# Nanobody design against a death-on-curing family toxin

The target was a type II toxin-antitoxin system death-on-curing family toxin from Enterococcaceae.

Target sequence: MIYLTEQQIVAINTMLIRRYSPKEPIELFNQNSLIMAVEQPKQAVFGKEIYPTIYDKAAILLINIVKKHPFANANKRTGFMSAHVFLKVNGYELNADQESSEQLTVKVATFIGDFEVLKSEVAHFFKKYAYLKE

Starting nanobody, numbered sequentially along the chain: QVQLQESGGGLVQPGGSLRLSCAASGTTIRDGWLGWYRQAPGKERELVASILFDVFPIYAESVEGRFTISRDNVKNTLYLQMNSLKPEDTAMYYCRDEFDFSWGQGTQVTVSS

Modelled complex:
């Protein structure tokens, strides 16, 4: 399993701001939130992963960035694209479109309720749209 | 918004080389994530190569060591250098913007005697 680093997620945020909102500041607002987003997909208890599927890992990565706002700007786009990059480097092609990805991130950002419900819904999105390719 | 235009395809003999180009407009490839895909007759599109950030190219196993992805930020153009071409490399080749999931129209590569 290939995981993203803090530096890679910062680079994704920088690229997305330059591309979509170049007048907005590029800065890391909360480093602890970023560290948690990077580390939580890797968590295991007695050698058993808490987030065992790639879809669970992609989901928790997206949710942490979107909900915990490590950056000053572009947290929704950064959350989604970090999950997209994570899937790609692990051999999964994401066959989604811009509208469905935006709808997902808005839903995550505005969600109020049980975390397990949210995680399951986001993991289901990735299971539906991500394909393992040779 | 984003417009991708591939060129450089053609007919080539086995063992030959081609360089594909993908000219981008409506976005800056320096701040982008772009890839080359191909679709052979009767097959689904497959990733050939992808370039992310500054230096992490990803290659399909079938093209590793033969193909090189690169970009020219001044010309706003993505390249695929294809060496040691084989008949199984025959396909329509597409450029894709991975940030907005947009596709180019494709360029045909045919490798045959």
């Amino acid at each position: 399993m290939i995981y993203l680093t803090e530096q890679q997620i910062v680079a994704i945020n920088t690229m997305l701001i330059r591309r979509y909102s170049p007048k907005e500041p590029i800065e890391l607002f909360n480093q602890n939130s970023l560290i948690m987003a990077v580390e939580q997909p890797k968590q295991a208890v007695f050698g058993k992963e808490i987030y065992p599927t790639i879809y669970d890992k992609a989901a928790i990565l997206l949710i942490n960035i979107v909900k915990k706002h490590p950056f000053a700007n572009a947290n929704k786009r950064t959350g989604f694209m970090s999950a997209h990059v994570f899937l790609k480097v692990n051999g999964y092609e994401l066959n989604a479109d811009q509208e469905s990805s935006e709808q997902l991130t808005v839903k995550v950002a505005t969600f109020i309720g049980d975390f397990e419900v949210l995680k399951s819904e986001v993991a289901h999105f990735f299971k539906k749209y991500a394909y393992l390719k040779e | 918004q984003v417009q991708l235009q591939e060129s450089g395809g053609g007919l080539v003999q086995p063992g030959g080389s081609l360089r594909l180009s993908c000219a981008a407009s409506g976005t800056t490839i320096r701040d982008g994530w772009l890839g080359w895909y191909r679709q052979a007759p009767g097959k689904e599109r497959e990733l050939v190569a992808s370039i992310l950030f500054d230096v992490f190219p990803i290659y399909a196993e079938s093209v590793e060591g033969r193909f090189t992805i690169s970009r020219d930020n001044v010309k706003n153009t993505l390249y695929l250098q294809m060496n040691s071409l084989k008949p199984e490399d025959t396909a329509m080749y597409y450029c894709r913007d991975e940030f907005d999931f947009s596709w180019g129209q494709g360029t045909q590569v045919t490798v045959s005697s």

Every structure and binding outcome here was predicted by computation, and none was measured.

Round 1. The starting nanobody, the first template, received glutamate in place of Arg30 in CDR1 and serine in place of Phe99 in CDR3. Arg30 had sat near the target's similarly charged Arg18, while Phe99 had packed against its Met15, Leu16, Arg19 and Met81. Predicted binding was reduced, and the template stayed. Glu30 found no steady partner and Ser99 only grazed the largely hydrophobic patch, probably being too small and polar to cover it.

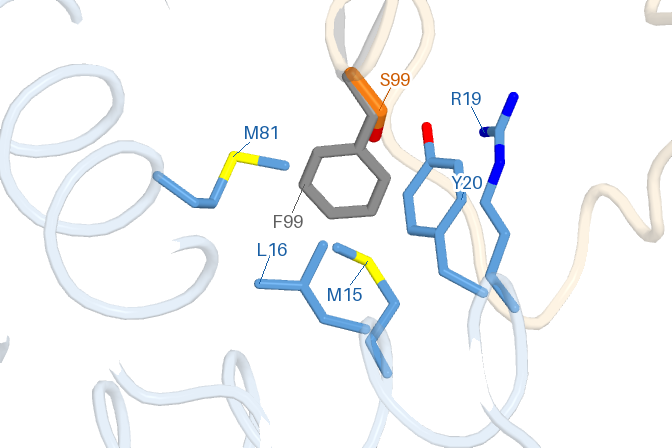
Serine in place of Phe99 near target Met15, Leu16, Arg19 and Met81, with the old side chain gray, the new one orange and target residues blue. Dashes in these pictures mark polar contacts in a single prediction; some don't hold up in repeat predictions, and the text doesn't count them.

Round 2. The same positions took asparagine in place of Arg30 and arginine in place of Phe99, the ring lying on the target's methionine patch. The variant was predicted to bind far worse and was dropped. It could not be placed reliably on the toxin, though a positive charge among hydrophobic residues and beside target Arg19 was a plausible cause.

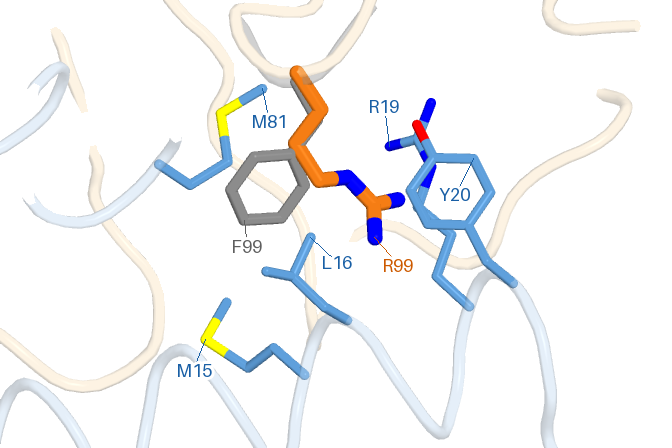
Arginine in place of Phe99, laid onto the earlier pose, with target Met15, Leu16, Arg19 and Met81.

Round 3. CDR3 received asparagine in place of Asp97 and serine in place of Asp100, both of which had formed salt bridges with target Arg19. Predicted binding was sharply reduced, so both aspartates stayed. No dependable binding mode emerged. Arg19 probably needed a negative charge nearby, although the paired edits could not show which aspartate mattered more.

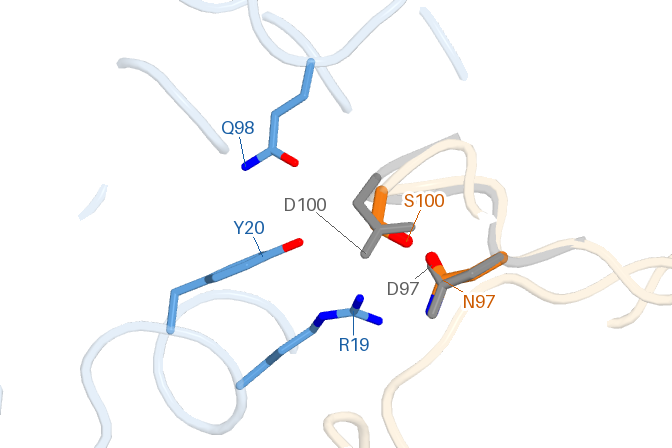
Asparagine in place of Asp97 and serine in place of Asp100, laid onto the earlier pose, with target Arg19, Tyr20 and Gln98.

Round 4. Glutamate in place of Arg30, the neighbor of target Arg18, was now paired with aspartate in place of Glu98. That CDR3 residue had made a backbone hydrogen bond to target His84 and a salt bridge to Lys88, close to the negative Glu93. The modelled interface improved, and this became the template. Asp98 kept the salt bridge and packed on His84, Glu30 brushed Met15, and the binder's Phe56 gained contact with Gln8, Val85 and Val89. Relief of like-charge repulsion may have helped. Since Glu30 was shared with round 1, serine at 99 looked the likelier liability there.

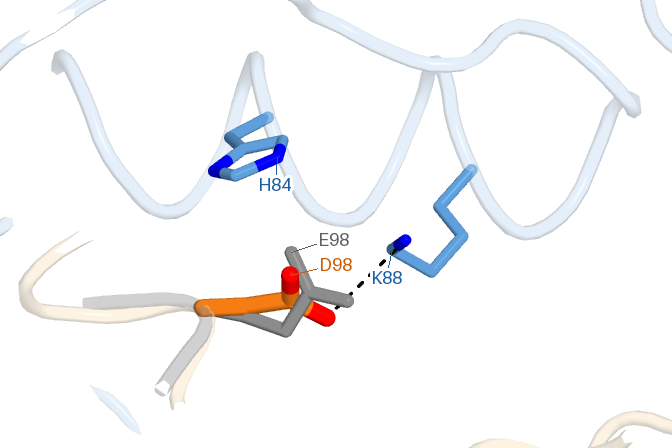
Aspartate in place of Glu98, with target His84 and Lys88.

Round 5. Next came leucine in place of Phe53 in CDR2 and tyrosine in place of Phe101 in CDR3. Phe53 had rested on target Ala11, Ile12 and Met15, and Phe101 on target Met81, His84, Ala96 and Asp97. This was expected to be a much weaker binder and was set aside. With the complex too uncertain to read, neither the lost ring nor the added hydroxyl could be singled out.

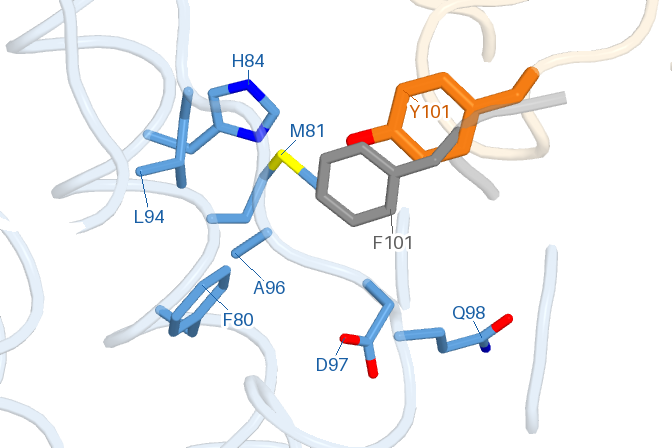
Tyrosine in place of Phe101, with target Phe80, Met81, His84, Ala96 and Asp97.

Round 6. The edits were serine in place of Gly32 in CDR1 and valine in place of Ile58 in CDR2. Gly32 had lightly touched target Met15 and Arg19, and Ile58 had packed on Lys88 and Val89. Predicted binding was improved, and both edits entered the template. Ser32 hydrogen-bonded to Arg19, while Val58 only skimmed Val89. The new bond was the more apparent explanation, though it was not tested alone.

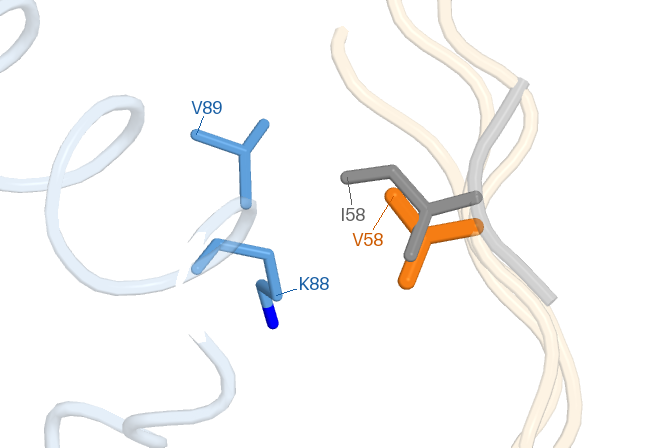
Valine in place of Ile58, with target Lys88 and Val89.

Round 7. CDR1 took glutamine in place of Glu30, which had brushed target Met15, and glutamate in place of Ser32, the hydrogen-bond partner of Arg19. The modelled interface deteriorated badly, and the template was retained. Gln30 still brushed Met15 and Glu32 formed a salt bridge with Arg19, but the binder's Asp98 left His84 and its Phe101 left Met81 and Gln98. The longer acid may have displaced CDR3, at a cost the salt bridge did not repay.

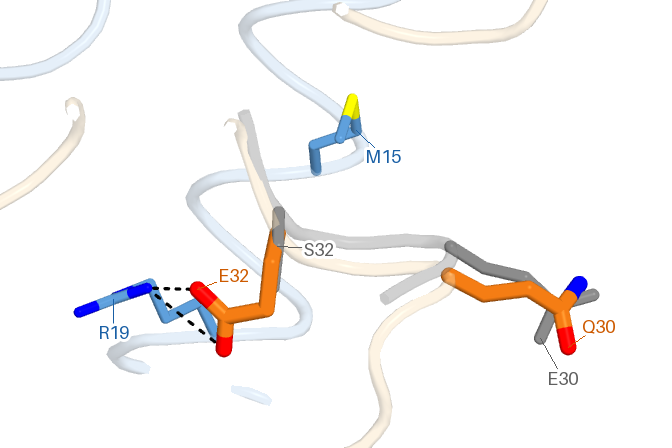
Glutamate in place of Ser32 and glutamine in place of Glu30, with target Met15 and Arg19.

Round 8. Leucine in place of Phe53 was combined with tyrosine in place of Phe99. The first ring had covered target Gln8, Ala11, Ile12 and Met15, and the second Met15, Leu16, Arg19, Tyr20 and Met81. The design was predicted to bind much worse and was discarded. Leu53 held only Ala11, and Tyr99 lost Met15 and Arg19. Both edits thus gave up Met15, suggesting that this surface suited the shape of phenylalanine.

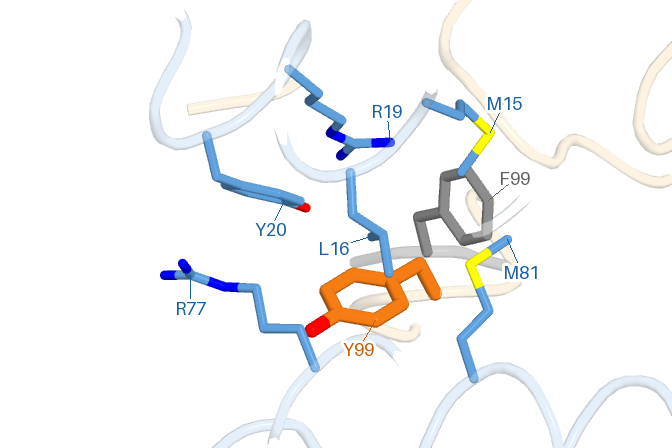
Tyrosine in place of Phe99, with target Met15, Leu16, Arg19, Tyr20 and Met81.

Round 9. This variant had threonine in place of Asp31 in CDR1 and tryptophan in place of Phe56 in CDR2. Asp31 had lain against target Arg18, and Phe56 against Val89. Predicted binding was greatly reduced, and neither edit was kept. Thr31 packed on Arg18 and Arg19, while Trp56 shifted to Leu4, Gln8 and Val85, and the binder's Phe101 lost Met81. Removing an acid beside the arginines or crowding CDR2 could each have been responsible.

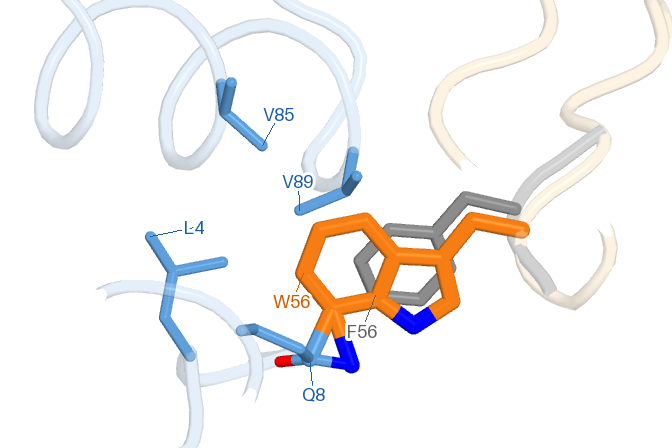
Tryptophan in place of Phe56, with target Leu4, Gln8, Val85 and Val89.

Round 10. The binder received aspartate in place of Val55, a CDR2 residue without steady contacts, and tryptophan in place of Phe101, which had packed on target Phe80, Met81, His84, Ala96, Asp97 and Gln98. The result was expected to be a stronger binder and became the template. Asp55 remained free of steady contacts. Trp101 gave up His84 but reached target Ser101 and hydrogen-bonded to the backbone of Ala96. The indole, offering both a broad face and a hydrogen-bond donor, was the likelier contributor.

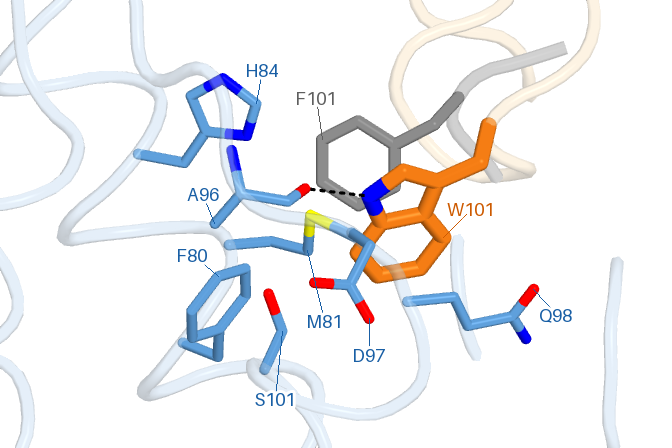
Tryptophan in place of Phe101, with target Phe80, Met81, Ala96, Asp97, Gln98 and Ser101.

Round 11. Asparagine in place of Phe53 came with valine in place of Asp100. Phe53 had packed on target Gln8, Ile12 and Met15, and Asp100 had by now formed a hydrogen bond to Tyr20. The modelled interface deteriorated markedly, so the template stood. Asn53 scarcely reached Ala11, and Val100 lay against Arg19 without the bond to Tyr20. Each side chain seemed mismatched, one polar on a hydrophobic surface and the other nonpolar beside a charge.

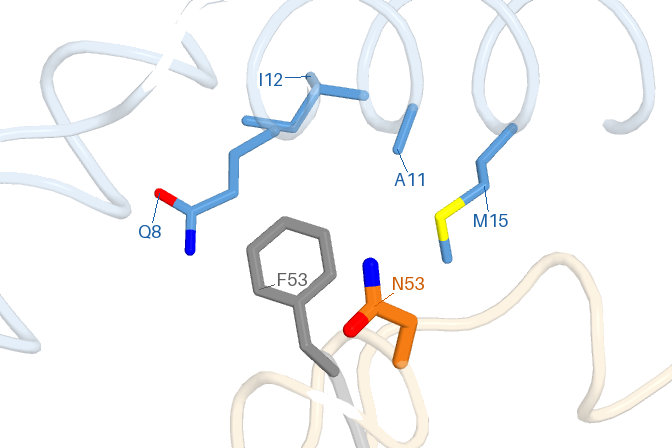
Asparagine in place of Phe53, with target Gln8, Ala11, Ile12 and Met15.

Round 12. Leucine in place of Tyr59, a CDR2 residue with no steady target partner, accompanied tyrosine in place of Phe99. That ring had packed on target Met15, Leu16 and Met81, with a backbone hydrogen bond to Tyr20. Predicted binding was again heavily reduced, and the variant was dropped. Leu59 made no steady contact. Tyr99 hydrogen-bonded to Arg77 but lost Met15, as in round 8, and the binder's Trp101 lost Phe80. The hydroxyl may have drawn the ring out of position.

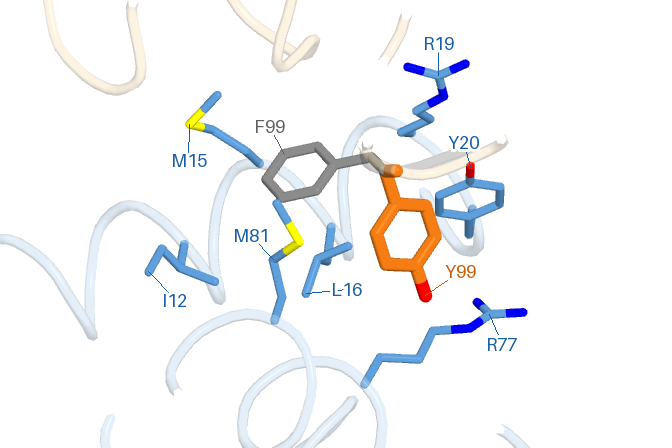
Tyrosine in place of Phe99, with target Met15, Leu16, Tyr20, Arg77 and Met81.

Round 13. The edits were proline in place of Thr27, which had touched target Arg19 from CDR1, and tyrosine in place of Phe53, which had covered Gln8, Ile12 and Met15. This design was predicted to bind far worse and was not adopted. Pro27 still packed on Arg19, but Tyr53 merely grazed Gln8 and Ala11. A ring alone was apparently not enough at 53, although proline might also have strained CDR1.

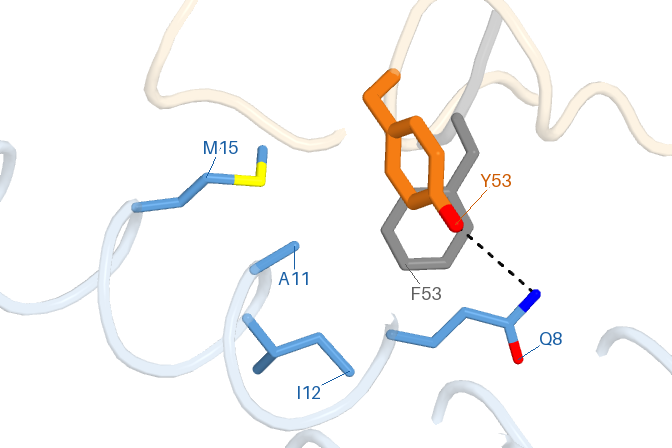
Tyrosine in place of Phe53, with target Gln8, Ala11, Ile12 and Met15.

Round 14. The template took phenylalanine in place of Trp33 in CDR1 and methionine in place of Phe56. Trp33 had packed on target His84, Val85 and Lys88, and Phe56 on Ile2 and Val89. The modelled interface deteriorated, and both original rings stayed. Phe33 kept Val85 but moved toward Ile12 and Met15, which the binder's Leu52 lost, while Met56 had only slight contact with Val89. The replacements probably covered the surface around Val85 and Val89 less well.

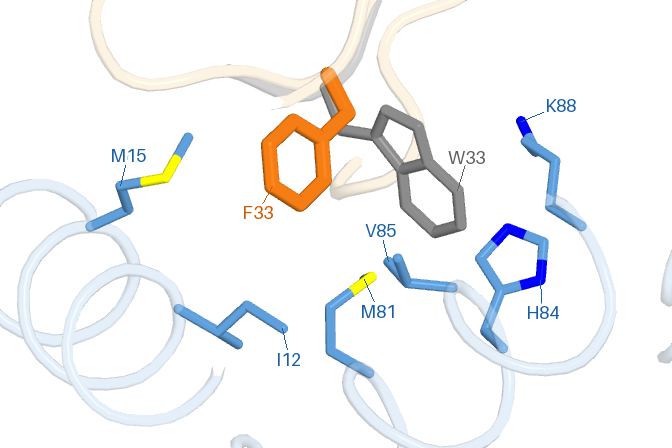
Phenylalanine in place of Trp33, with target Ile12, Met15, His84, Val85 and Lys88.

Round 15. Tryptophan in place of Asp31 was paired with aspartate in place of Ser50 in CDR2. Asp31 had packed on target Met15 and Arg18, forming a salt bridge with the latter, and Ser50 had just touched Lys88. A much weaker binder was expected, and the template was unchanged. Trp31 packed on Met15, Arg18 and Arg19, while Asp50 formed no salt bridge with Lys88. Together with round 9, this suggested that packing could not replace the charge at 31.

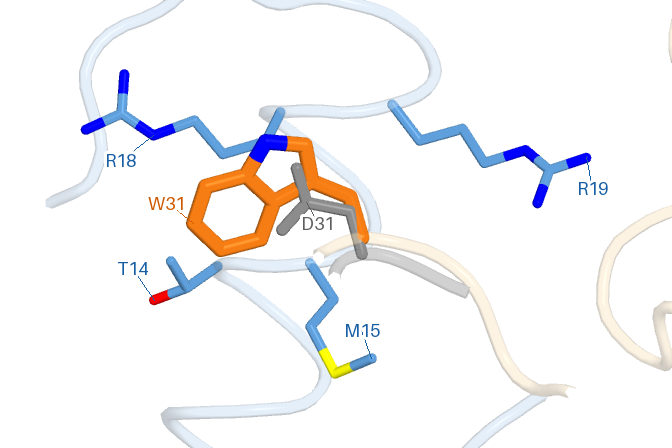
Tryptophan in place of Asp31, with target Met15, Arg18 and Arg19.

The best design was the template from round 10, carrying Glu30, Ser32, Asp55, Val58, Asp98 and Trp101. It was predicted to bind far better than the start, with a confidently modelled interface.

Final sequence: QVQLQESGGGLVQPGGSLRLSCAASGTTIEDSWLGWYRQAPGKERELVASILFDDFPVYAESVEGRFTISRDNVKNTLYLQMNSLKPEDTAMYYCRDDFDWSWGQGTQVTVSS

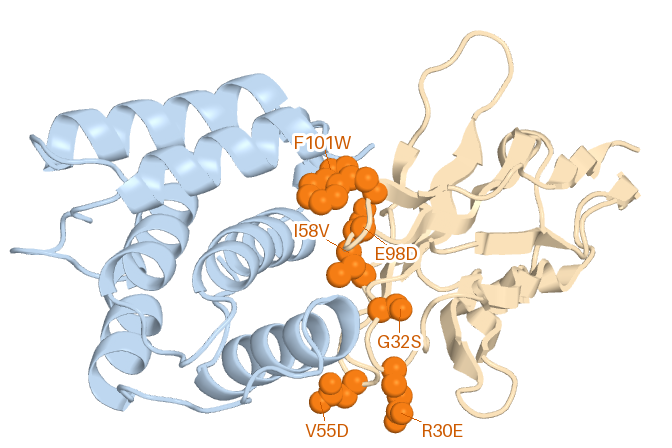
The final complex, with the target pale blue, the binder pale orange and the side chains that differ from the start as orange spheres.

The predictions favored aromatic packing on the toxin's helices, although edits always came in pairs and each position's role remained an inference. The binder did best with Phe53 on target Ile12 and Met15, and Phe99 on Met15, Leu16 and Met81. Its Trp33 covered His84, Val85 and Lys88, Phe56 lay on Ile2 and Val89, and Trp101 joined Phe80 and Met81 to the loop at Ala96.

Around this core, the predictions favored short acidic or polar side chains: binder Asp31 for target Arg18, Ser32 and Asp97 for Arg19, Asp100 for Tyr20, and Asp98 for Lys88. The framework's Tyr37, never edited, hydrogen-bonded to Lys88 and Glu93. The models argued against replacing Phe53 or Phe99, even with tyrosine, against stripping the acids near Arg18 and Arg19, and against gaining a salt bridge or hydrogen bond at the expense of the core packing.